Mutating a minibinder against a DinB family protein

The surface this binder covers is a stretch of exposed helix, rich in aromatic and aliphatic side chains, together with the loops beside it. It belongs to a DinB family protein from Bacillales, and the sequence shown may be just one domain of that protein.

The target sequence: MLFPYRNDLRKTLIPYLDELNDDSWNKKSYIYPKTISWIISHIAQSEDYWVNTVCFKSDTILTITEESKPSEILKGYISIRNHTDKLLHTINSTTLNEAVIVPTFSDGWVPPSEPTVNWLFNHVYTHEAYHIGQIAIIASLNELKKPLF

The starting minibinder, 69 residues long: MTNVERAREELRQLQAEYPGVDWGFDPDEDSPEEIVAAVLGKLNFHHYLSATALARLNQALLRLVRPDQ

The predicted pose of the binder on its target:
Amino acid sequence: MLFPYRNDLRKTLIPYLDELNDDSWNKKSYIYPKTISWIISHIAQSEDYWVNTVCFKSDTILTITEESKPSEILKGYISIRNHTDKLLHTINSTTLNEAVIVPTFSDGWVPPSEPTVNWLFNHVYTHEAYHIGQIAIIASLNELKKPLF
Amino acid sequence: MTNVERAREELRQLQAEYPGVDWGFDPDEDSPEEIVAAVLGKLNFHHYLSATALARLNQALLRLVRPDQ
């Protein structure tokens, strides 16, 4: 059972997002101009890139952007995880230890640990959890109902 | 302590634990609004901070934006 708790935050988040109207998805605060639409799109696109391009050497599959309708962004967010979960079920313990080639980023960052398949999936889930926490902050800034996590 | 005071203390501790990170704010001199904007504006804290540190960072920001103290 690889990464058995990877979807725990989504059990709270997805119903919360499904109840938000489009205006709430696109609300901007005085302090911070990025929206729930942006953050969810960013999480999904980052997962698509890391899993499909970096790990599996294939094309990214999502076409959503932050300018897409919230319903399409939510569908894309759910869809990319379903795709990732299917790929994860094909991975055994030998594959987890295989090295991945992480491309050079413009800011010069290098992974702090050996970039294995295991590290890459952990990185994807950590990145998601961090940005999900930012949704709670943005909900407070915009006086929206906050998610319960 | 107030929520703002608790948040500033936690942010000081995080900065001390991760002195090589470019935090982009001063936990003592910058306003709560300036701190929140700086943290939300830096997309790559997850490159440097542990999962536990990221959770502590988000909790500190929640204290800054919830005006109940």

The target's helix presents His127, Tyr130, Gln134 and Ile137, while its loops supply Ile31, Tyr32 and Trp109. The binder meets them with its second and third helices and the loop in between. Every structure and binding outcome here is computed, with no affinity measurement behind it. Each mutant is made from, and compared with, the best design so far, called the parent sequence.

Mutant 1. Under A37I and V39I, predicted affinity for the target falls sharply. In the parent sequence, these residues of the binder's second helix only graze the target, Ala37 at Ile31 and Val39 at Tyr130. The mutant has no reliable docked structure. A light contact may not mean there is room for more bulk, though we cannot tell which mutation is responsible.

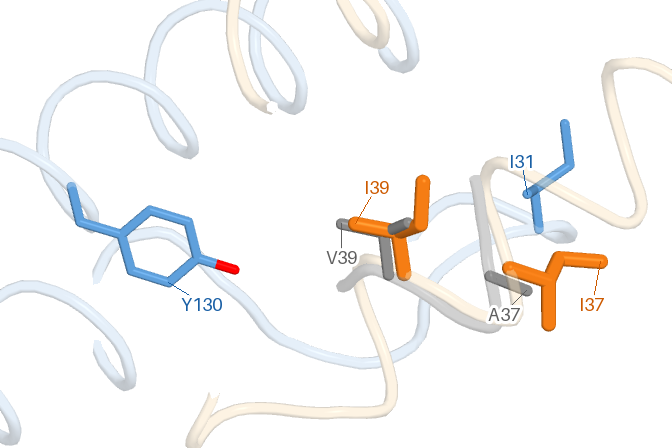
A37I and V39I beside the target's Ile31 and Tyr130, with old side chains in gray, new ones in orange and target residues in blue. The close-ups each come from a single predicted structure, whose polar contacts are dashed; a bond that most other predictions lack is treated as absent in the text.

Mutant 2. Following G41A and H47R, the complex shows improved predicted binding. Binder position 41 brushes the target's Tyr32 both before and after. In the binder's loop, His47 rests on the target's Trp109 and forms a backbone hydrogen bond with it. Arg47 gives up that bond, keeps the packing and adds a salt bridge to the target's Asp107. Arginine's long, positively charged side chain suits an aromatic ring next to an acid, which is a plausible reason for the gain, although neither mutation is tested alone. Both enter the parent sequence.

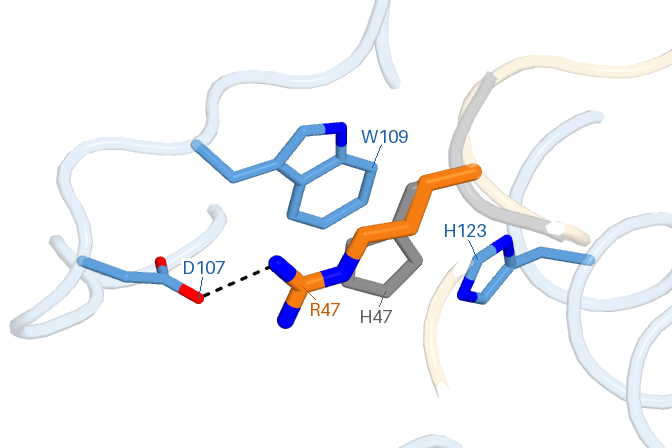
H47R with the target's Asp107, Trp109 and His123.

Mutant 3. Given L61A, the mutant is expected to bind better than the parent sequence. On the binder's third helix, alanine still touches the target's Ile137, as leucine does. The binder's Asn58 shifts its packing from the target's Tyr130 to Ile137, and its Lys42 gains a backbone hydrogen bond to Tyr130. The smaller side chain may let the helix settle more closely. L61A is carried forward.

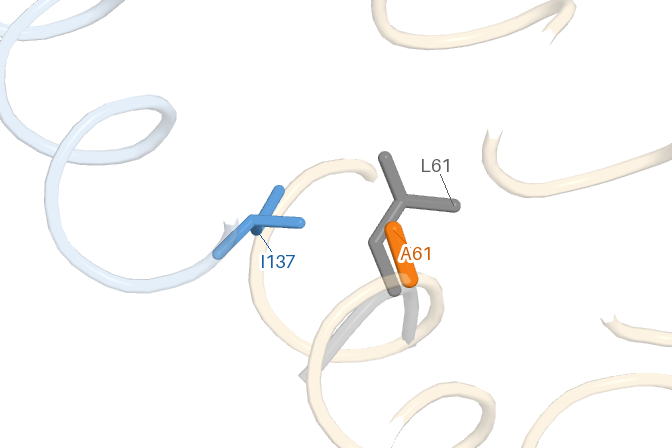
L61A beside the target's Ile137.

Mutant 4. With L40I and L43W, the prediction flags a large affinity loss. Leu40, on the binder's second helix, lies against the target's Tyr32, Gln134 and Ile137. Isoleucine keeps the backbone hydrogen bond to Tyr32 but no longer packs against Gln134. In the binder's loop, position 43 trades the target's Trp38 for His42. Both binder helices also lose contacts, suggesting that one or both new shapes disturb the fit.

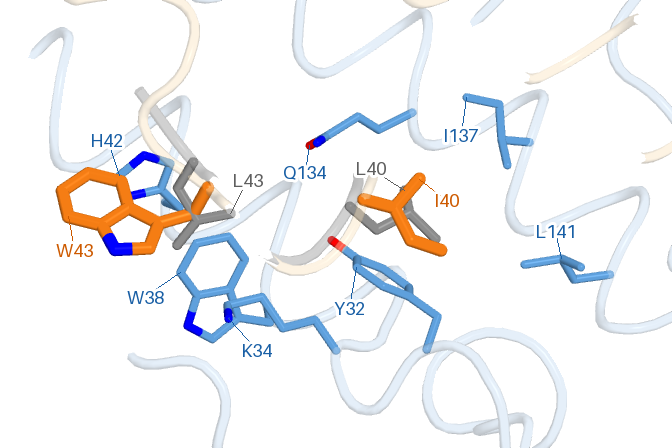
L40I and L43W among the target's Tyr32, Trp38, His42, Gln134 and Ile137.

Mutant 5. Under F45L, computed affinity goes down. This residue in the binder's loop leans on the target's Tyr130 as either phenylalanine or leucine. The mutant even gains contacts elsewhere, including one from the binder's Leu40 to the target's Ile138, so the contacts do not explain the loss.

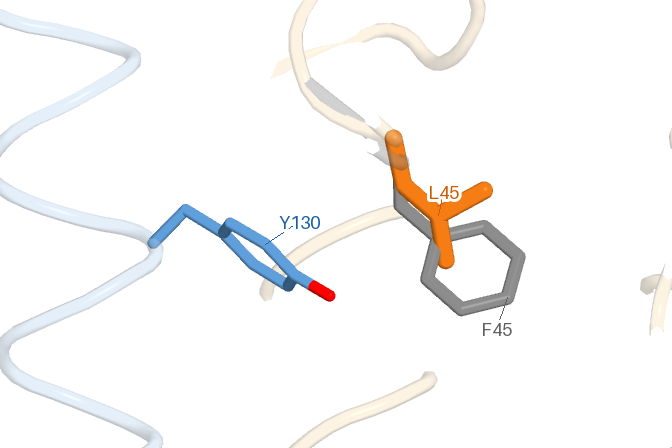
F45L next to the target's Tyr130.

Mutant 6. Following H46A, the modelled complex shows badly impaired binding. His46, in the binder's loop, spans the target's His127 and Tyr130, whereas alanine reaches only His127. The binder's Val36 also comes away from the target's Ile31. A methyl group is probably too small to cover both rings.

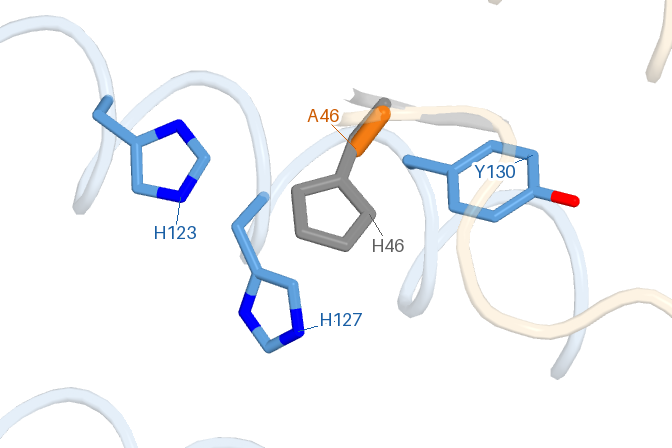
H46A with the target's His123, His127 and Tyr130.

Mutant 7. Given A37L and L40F, the mutant is expected to fall far short of the parent sequence. Both mutations enlarge the binder's second helix, one where it skims the target's Ile31 and the other where it nestles among Tyr32, Gln134 and Ile137. No convincing complex emerges. Crowding is a reasonable guess, at either position or both.

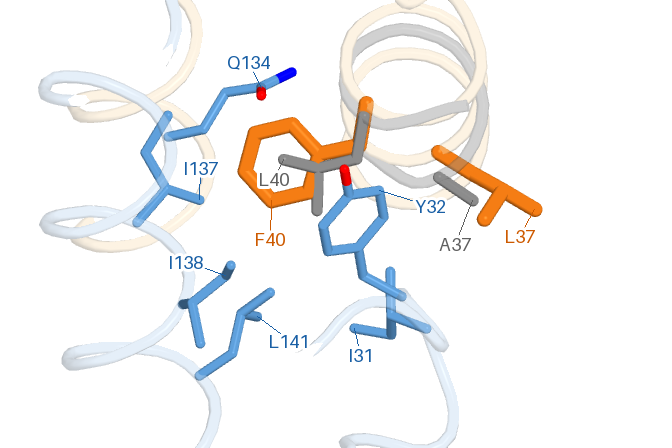
L40F and A37L near the target's Ile31, Tyr32, Gln134 and Ile137.

Mutant 8. R47W raises a flag for a steep drop in predicted affinity. The binder's new tryptophan touches the target's Asp107 and Trp109, but it is neutral and cannot form arginine's salt bridge. As a single mutation, this suggests that the charge pair matters and that a large ring is no substitute.

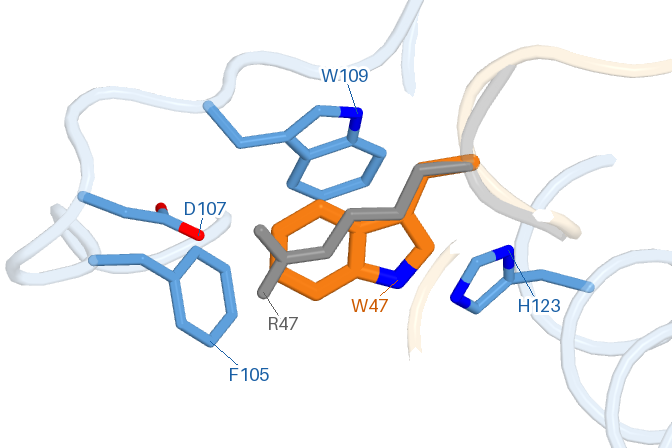
R47W among the target's Phe105, Asp107, Trp109 and His123.

Mutant 9. Under F45G, L54V and R66Y, predicted affinity plunges. The binder's Phe45 and Leu54 both sit against the target's Tyr130, and both become smaller. Arg66, near the binder's end, lies close to the like charge of the target's Lys146, so tyrosine could relieve some repulsion. Yet the mutant finds no dependable binding position. Uncovering Tyr130 may be the cause, but the mutations cannot be separated.

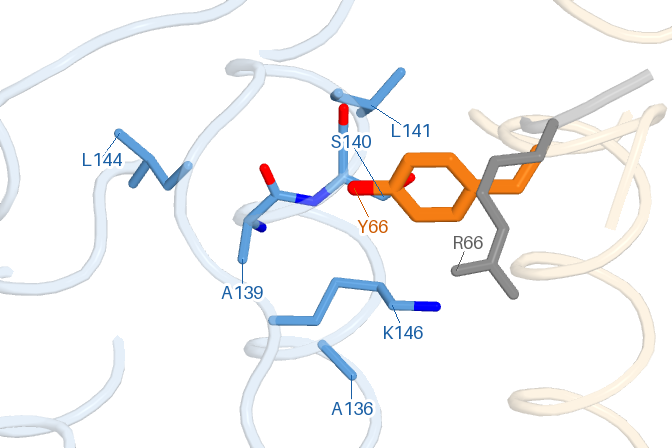
R66Y, with the mutant laid onto the earlier design's pose, near the target's Ser140, Leu141 and Lys146.

Mutant 10. Following W23F and L43D, the complex shows stronger predicted binding. Binder position 23 makes no lasting contact with the target in either form. At loop position 43, leucine's packing against the target's Trp38 gives way to a salt bridge between aspartate and the target's Lys34. That charge pairing is the visible candidate for the gain, though W23F could act through the binder's fold. Both join the parent sequence.

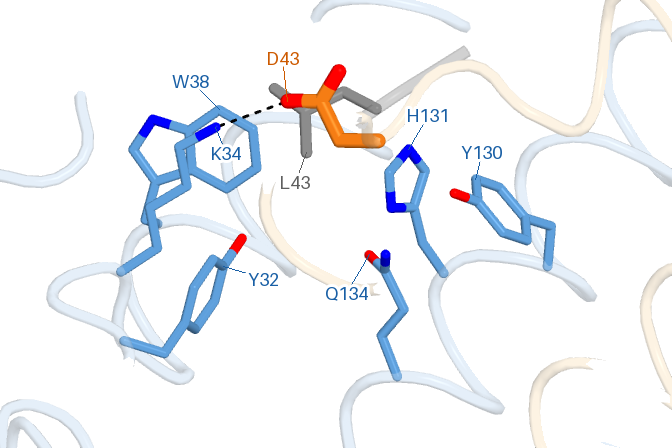
L43D with the target's Lys34, Trp38 and Gln134.

Mutant 11. Given R47W on this updated background, the mutant is expected to bind far more weakly than the parent sequence. Tryptophan again touches the target's Asp107 and Trp109 without a salt bridge. The binder's Lys42 regains a backbone hydrogen bond to the target's Tyr130, which evidently does not compensate.

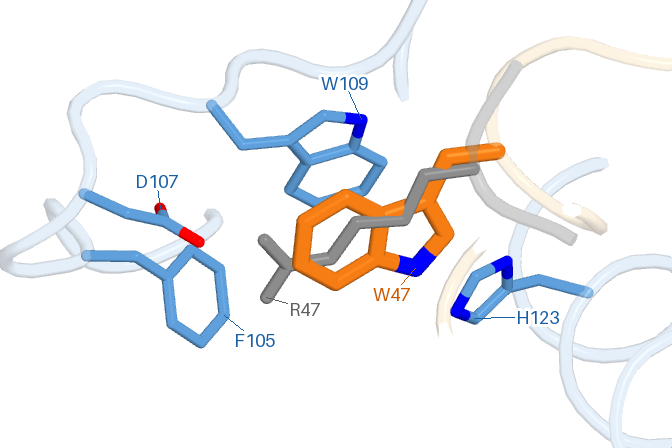
R47W beside the target's Phe105, Asp107, Trp109 and His123.

Mutant 12. E33D comes up as roughly neutral for predicted affinity. Glu33, on the binder's second helix, lies along the target's Tyr30 and Ile31, while the shorter aspartate only just reaches Ile31. The binder's Arg66 also moves away from the target's Lys146. Either these edge contacts matter little or the changes offset each other. The parent sequence keeps Glu33.

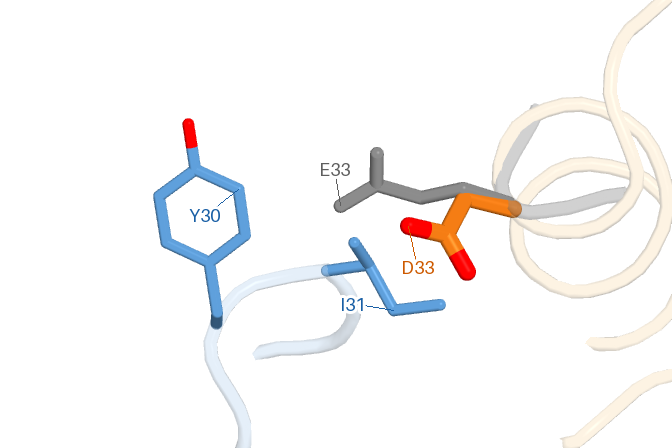
E33D beside the target's Tyr30 and Ile31.

Mutant 13. Under L40W, modelled affinity drops steeply. The binder's Leu40 fits among the target's Tyr32, Gln134 and Ile137, and with tryptophan there is no trustworthy docked arrangement. This mutation stands alone, and it agrees with the mutants carrying isoleucine or phenylalanine here: the pocket seems to need leucine's particular size and shape.

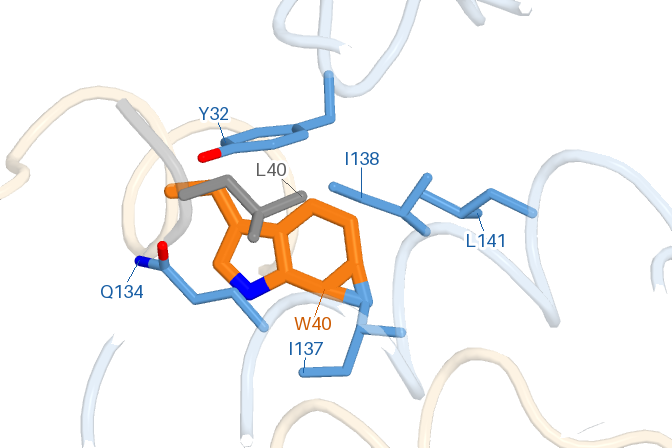
L40W among the target's Tyr32, Gln134, Ile137, Ile138 and Leu141.

Mutant 14. Following R47V and R66N, the complex shows greatly weakened predicted binding. The binder's Val47 touches the target's Trp109 and Pro112 but cannot pair with Asp107. Asn66 leaves the target's Lys146 and hydrogen bonds to Ser140. The binder also loses Asp43's salt bridge to the target's Lys34 and Asn58's hydrogen bond to Tyr130. The result fits the value of arginine at 47, though R66N may contribute.

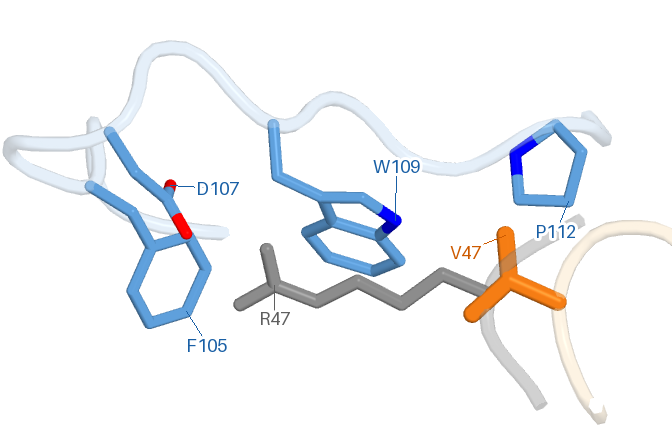
R47V with the target's Phe105, Asp107, Trp109 and Pro112.

Mutant 15. Given F45L and H46P, the mutant is expected to trail the parent sequence. In the binder's loop, Leu45 stays on the target's Tyr130, and Pro46, unlike alanine, keeps touching both His127 and Tyr130. The contacts offer no clear reason for the loss. F45L alone also lowers predicted binding on an earlier background, so proline need not be the cause.

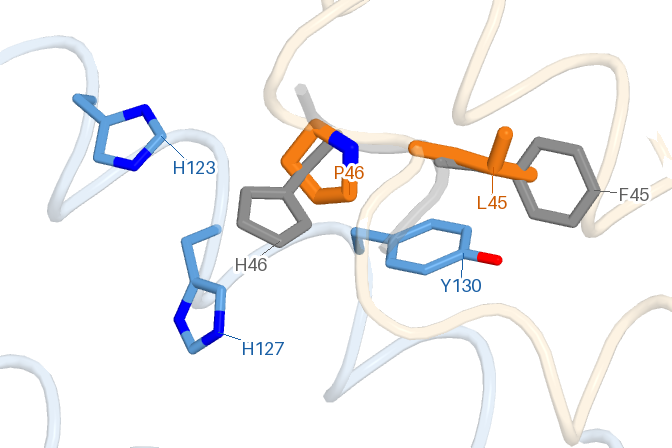
H46P and F45L beside the target's His123, His127 and Tyr130.

Mutant 16. For N58D and L62Q, the prediction points to a major affinity loss. Asn58, on the binder's third helix, hydrogen bonds to the backbone of the target's Tyr130. Aspartate, which lacks the amide's donor group, loses that bond and the contact with Ile137. A turn along the helix, Gln62 only skims the target's Ala136 and Ile137, where leucine packs. Adding charge and polarity over this nonpolar patch probably costs binding, with each mutation's share unknown.

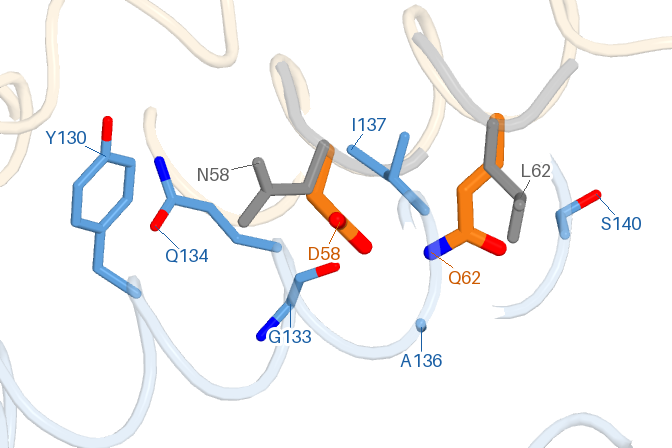
N58D and L62Q facing the target's Tyr130, Gly133, Ala136 and Ile137.

Mutant 17. Under L40F, D43L and L62H, computed affinity falls a long way. The binder gets a ring in the pocket by the target's Tyr32, loses the acid that pairs with Lys34, and presents a polar histidine to Ala136 and Ile137. No credible complex is found, and any of these changes could be responsible.

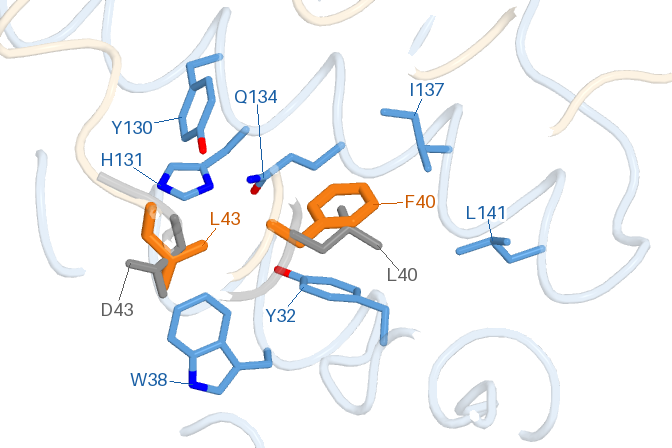
L40F and D43L among the target's Tyr32, Trp38, Gln134 and Ile137.

Mutant 18. Following D43T, N58H and A61W, predicted binding is severely impaired. The mutations remove the binder's charge partner for the target's Lys34, replace the asparagine bonded to Tyr130, and put a large ring against Ile137. The docking is too uncertain to read. Trp61 is a suspect, since shrinking that position helps in mutant 3, but it is not tested alone.

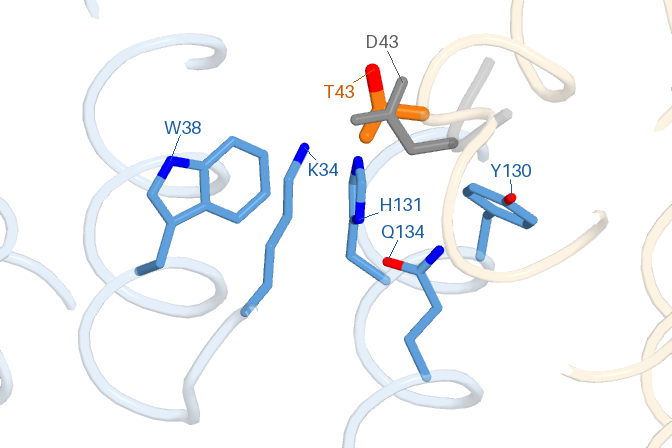
D43T near the target's Lys34, Trp38 and Gln134.

Mutant 19. Given E33L, N44D and F45L, the mutant is expected to surpass the parent sequence. The binder's Leu33 offers a nonpolar partner to the target's Ile31, while position 44 still only grazes Tyr130. Leu45 keeps its packing on Tyr130 and adds a backbone hydrogen bond to it. The binder's Val39 and Lys42 gain backbone hydrogen bonds to the target's Gln134 and Tyr130, respectively, and its Arg66 leaves Lys146. Since F45L is unfavorable alone, the gain may come from its companions or from the combination. All three are kept.

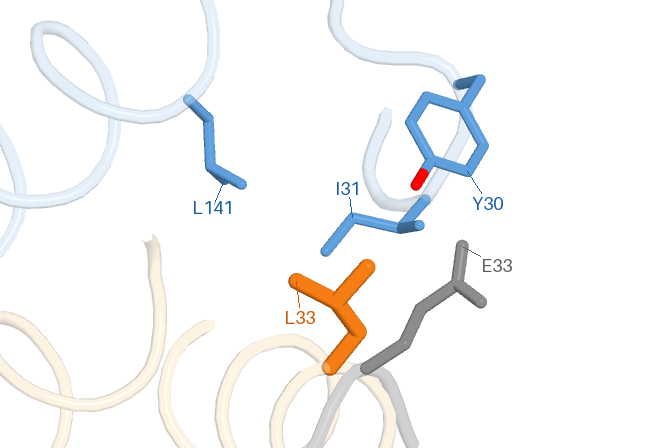
E33L with the target's Tyr30, Ile31 and Leu141.

Mutant 19 is the best design overall, predicted to bind far better than the start through a confidently modelled interface. It carries W23F, E33L, G41A, L43D, N44D, F45L, H47R and L61A.

The final sequence: MTNVERAREELRQLQAEYPGVDFGFDPDEDSPLEIVAAVLAKDDLHRYLSATALARLNQAALRLVRPDQ

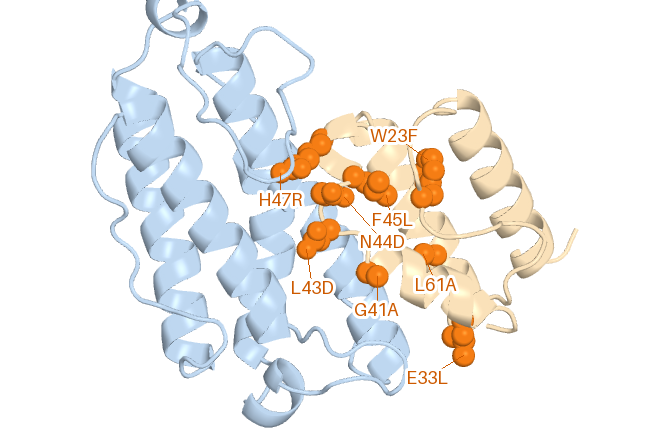
The final complex, with the target in pale blue, the binder in pale orange and side chains that differ from the start as orange spheres.

The predictions favor a binder that fits closely around the target's Tyr130, Gln134 and Ile137. That means leucine at binder position 40, a side chain at 46 that spans the target's His127 and Tyr130, and nonpolar residues at 45 and 54 to cover Tyr130. On the third helix, they favor a small alanine at 61, flanked by Asn58, bonded to the target's backbone, and nonpolar Leu62, although those two are never changed alone.

At the edges, the best-supported preference is arginine at binder position 47, paired with the target's Asp107 and resting on Trp109. Leu33 against the target's Ile31 and Asp43 near Lys34 are more tentative, as each arrives with other mutations and the Asp43 salt bridge is not among the final complex's contacts. There, the binder's Arg66 pairs with the target's Glu143.

The predictions disfavor an aromatic ring at binder position 40, alanine at 46, and tryptophan or valine in place of Arg47. Less certainly, they argue against extra bulk at 37, 39 and 61, and against added charge or polarity facing the target's Ile137.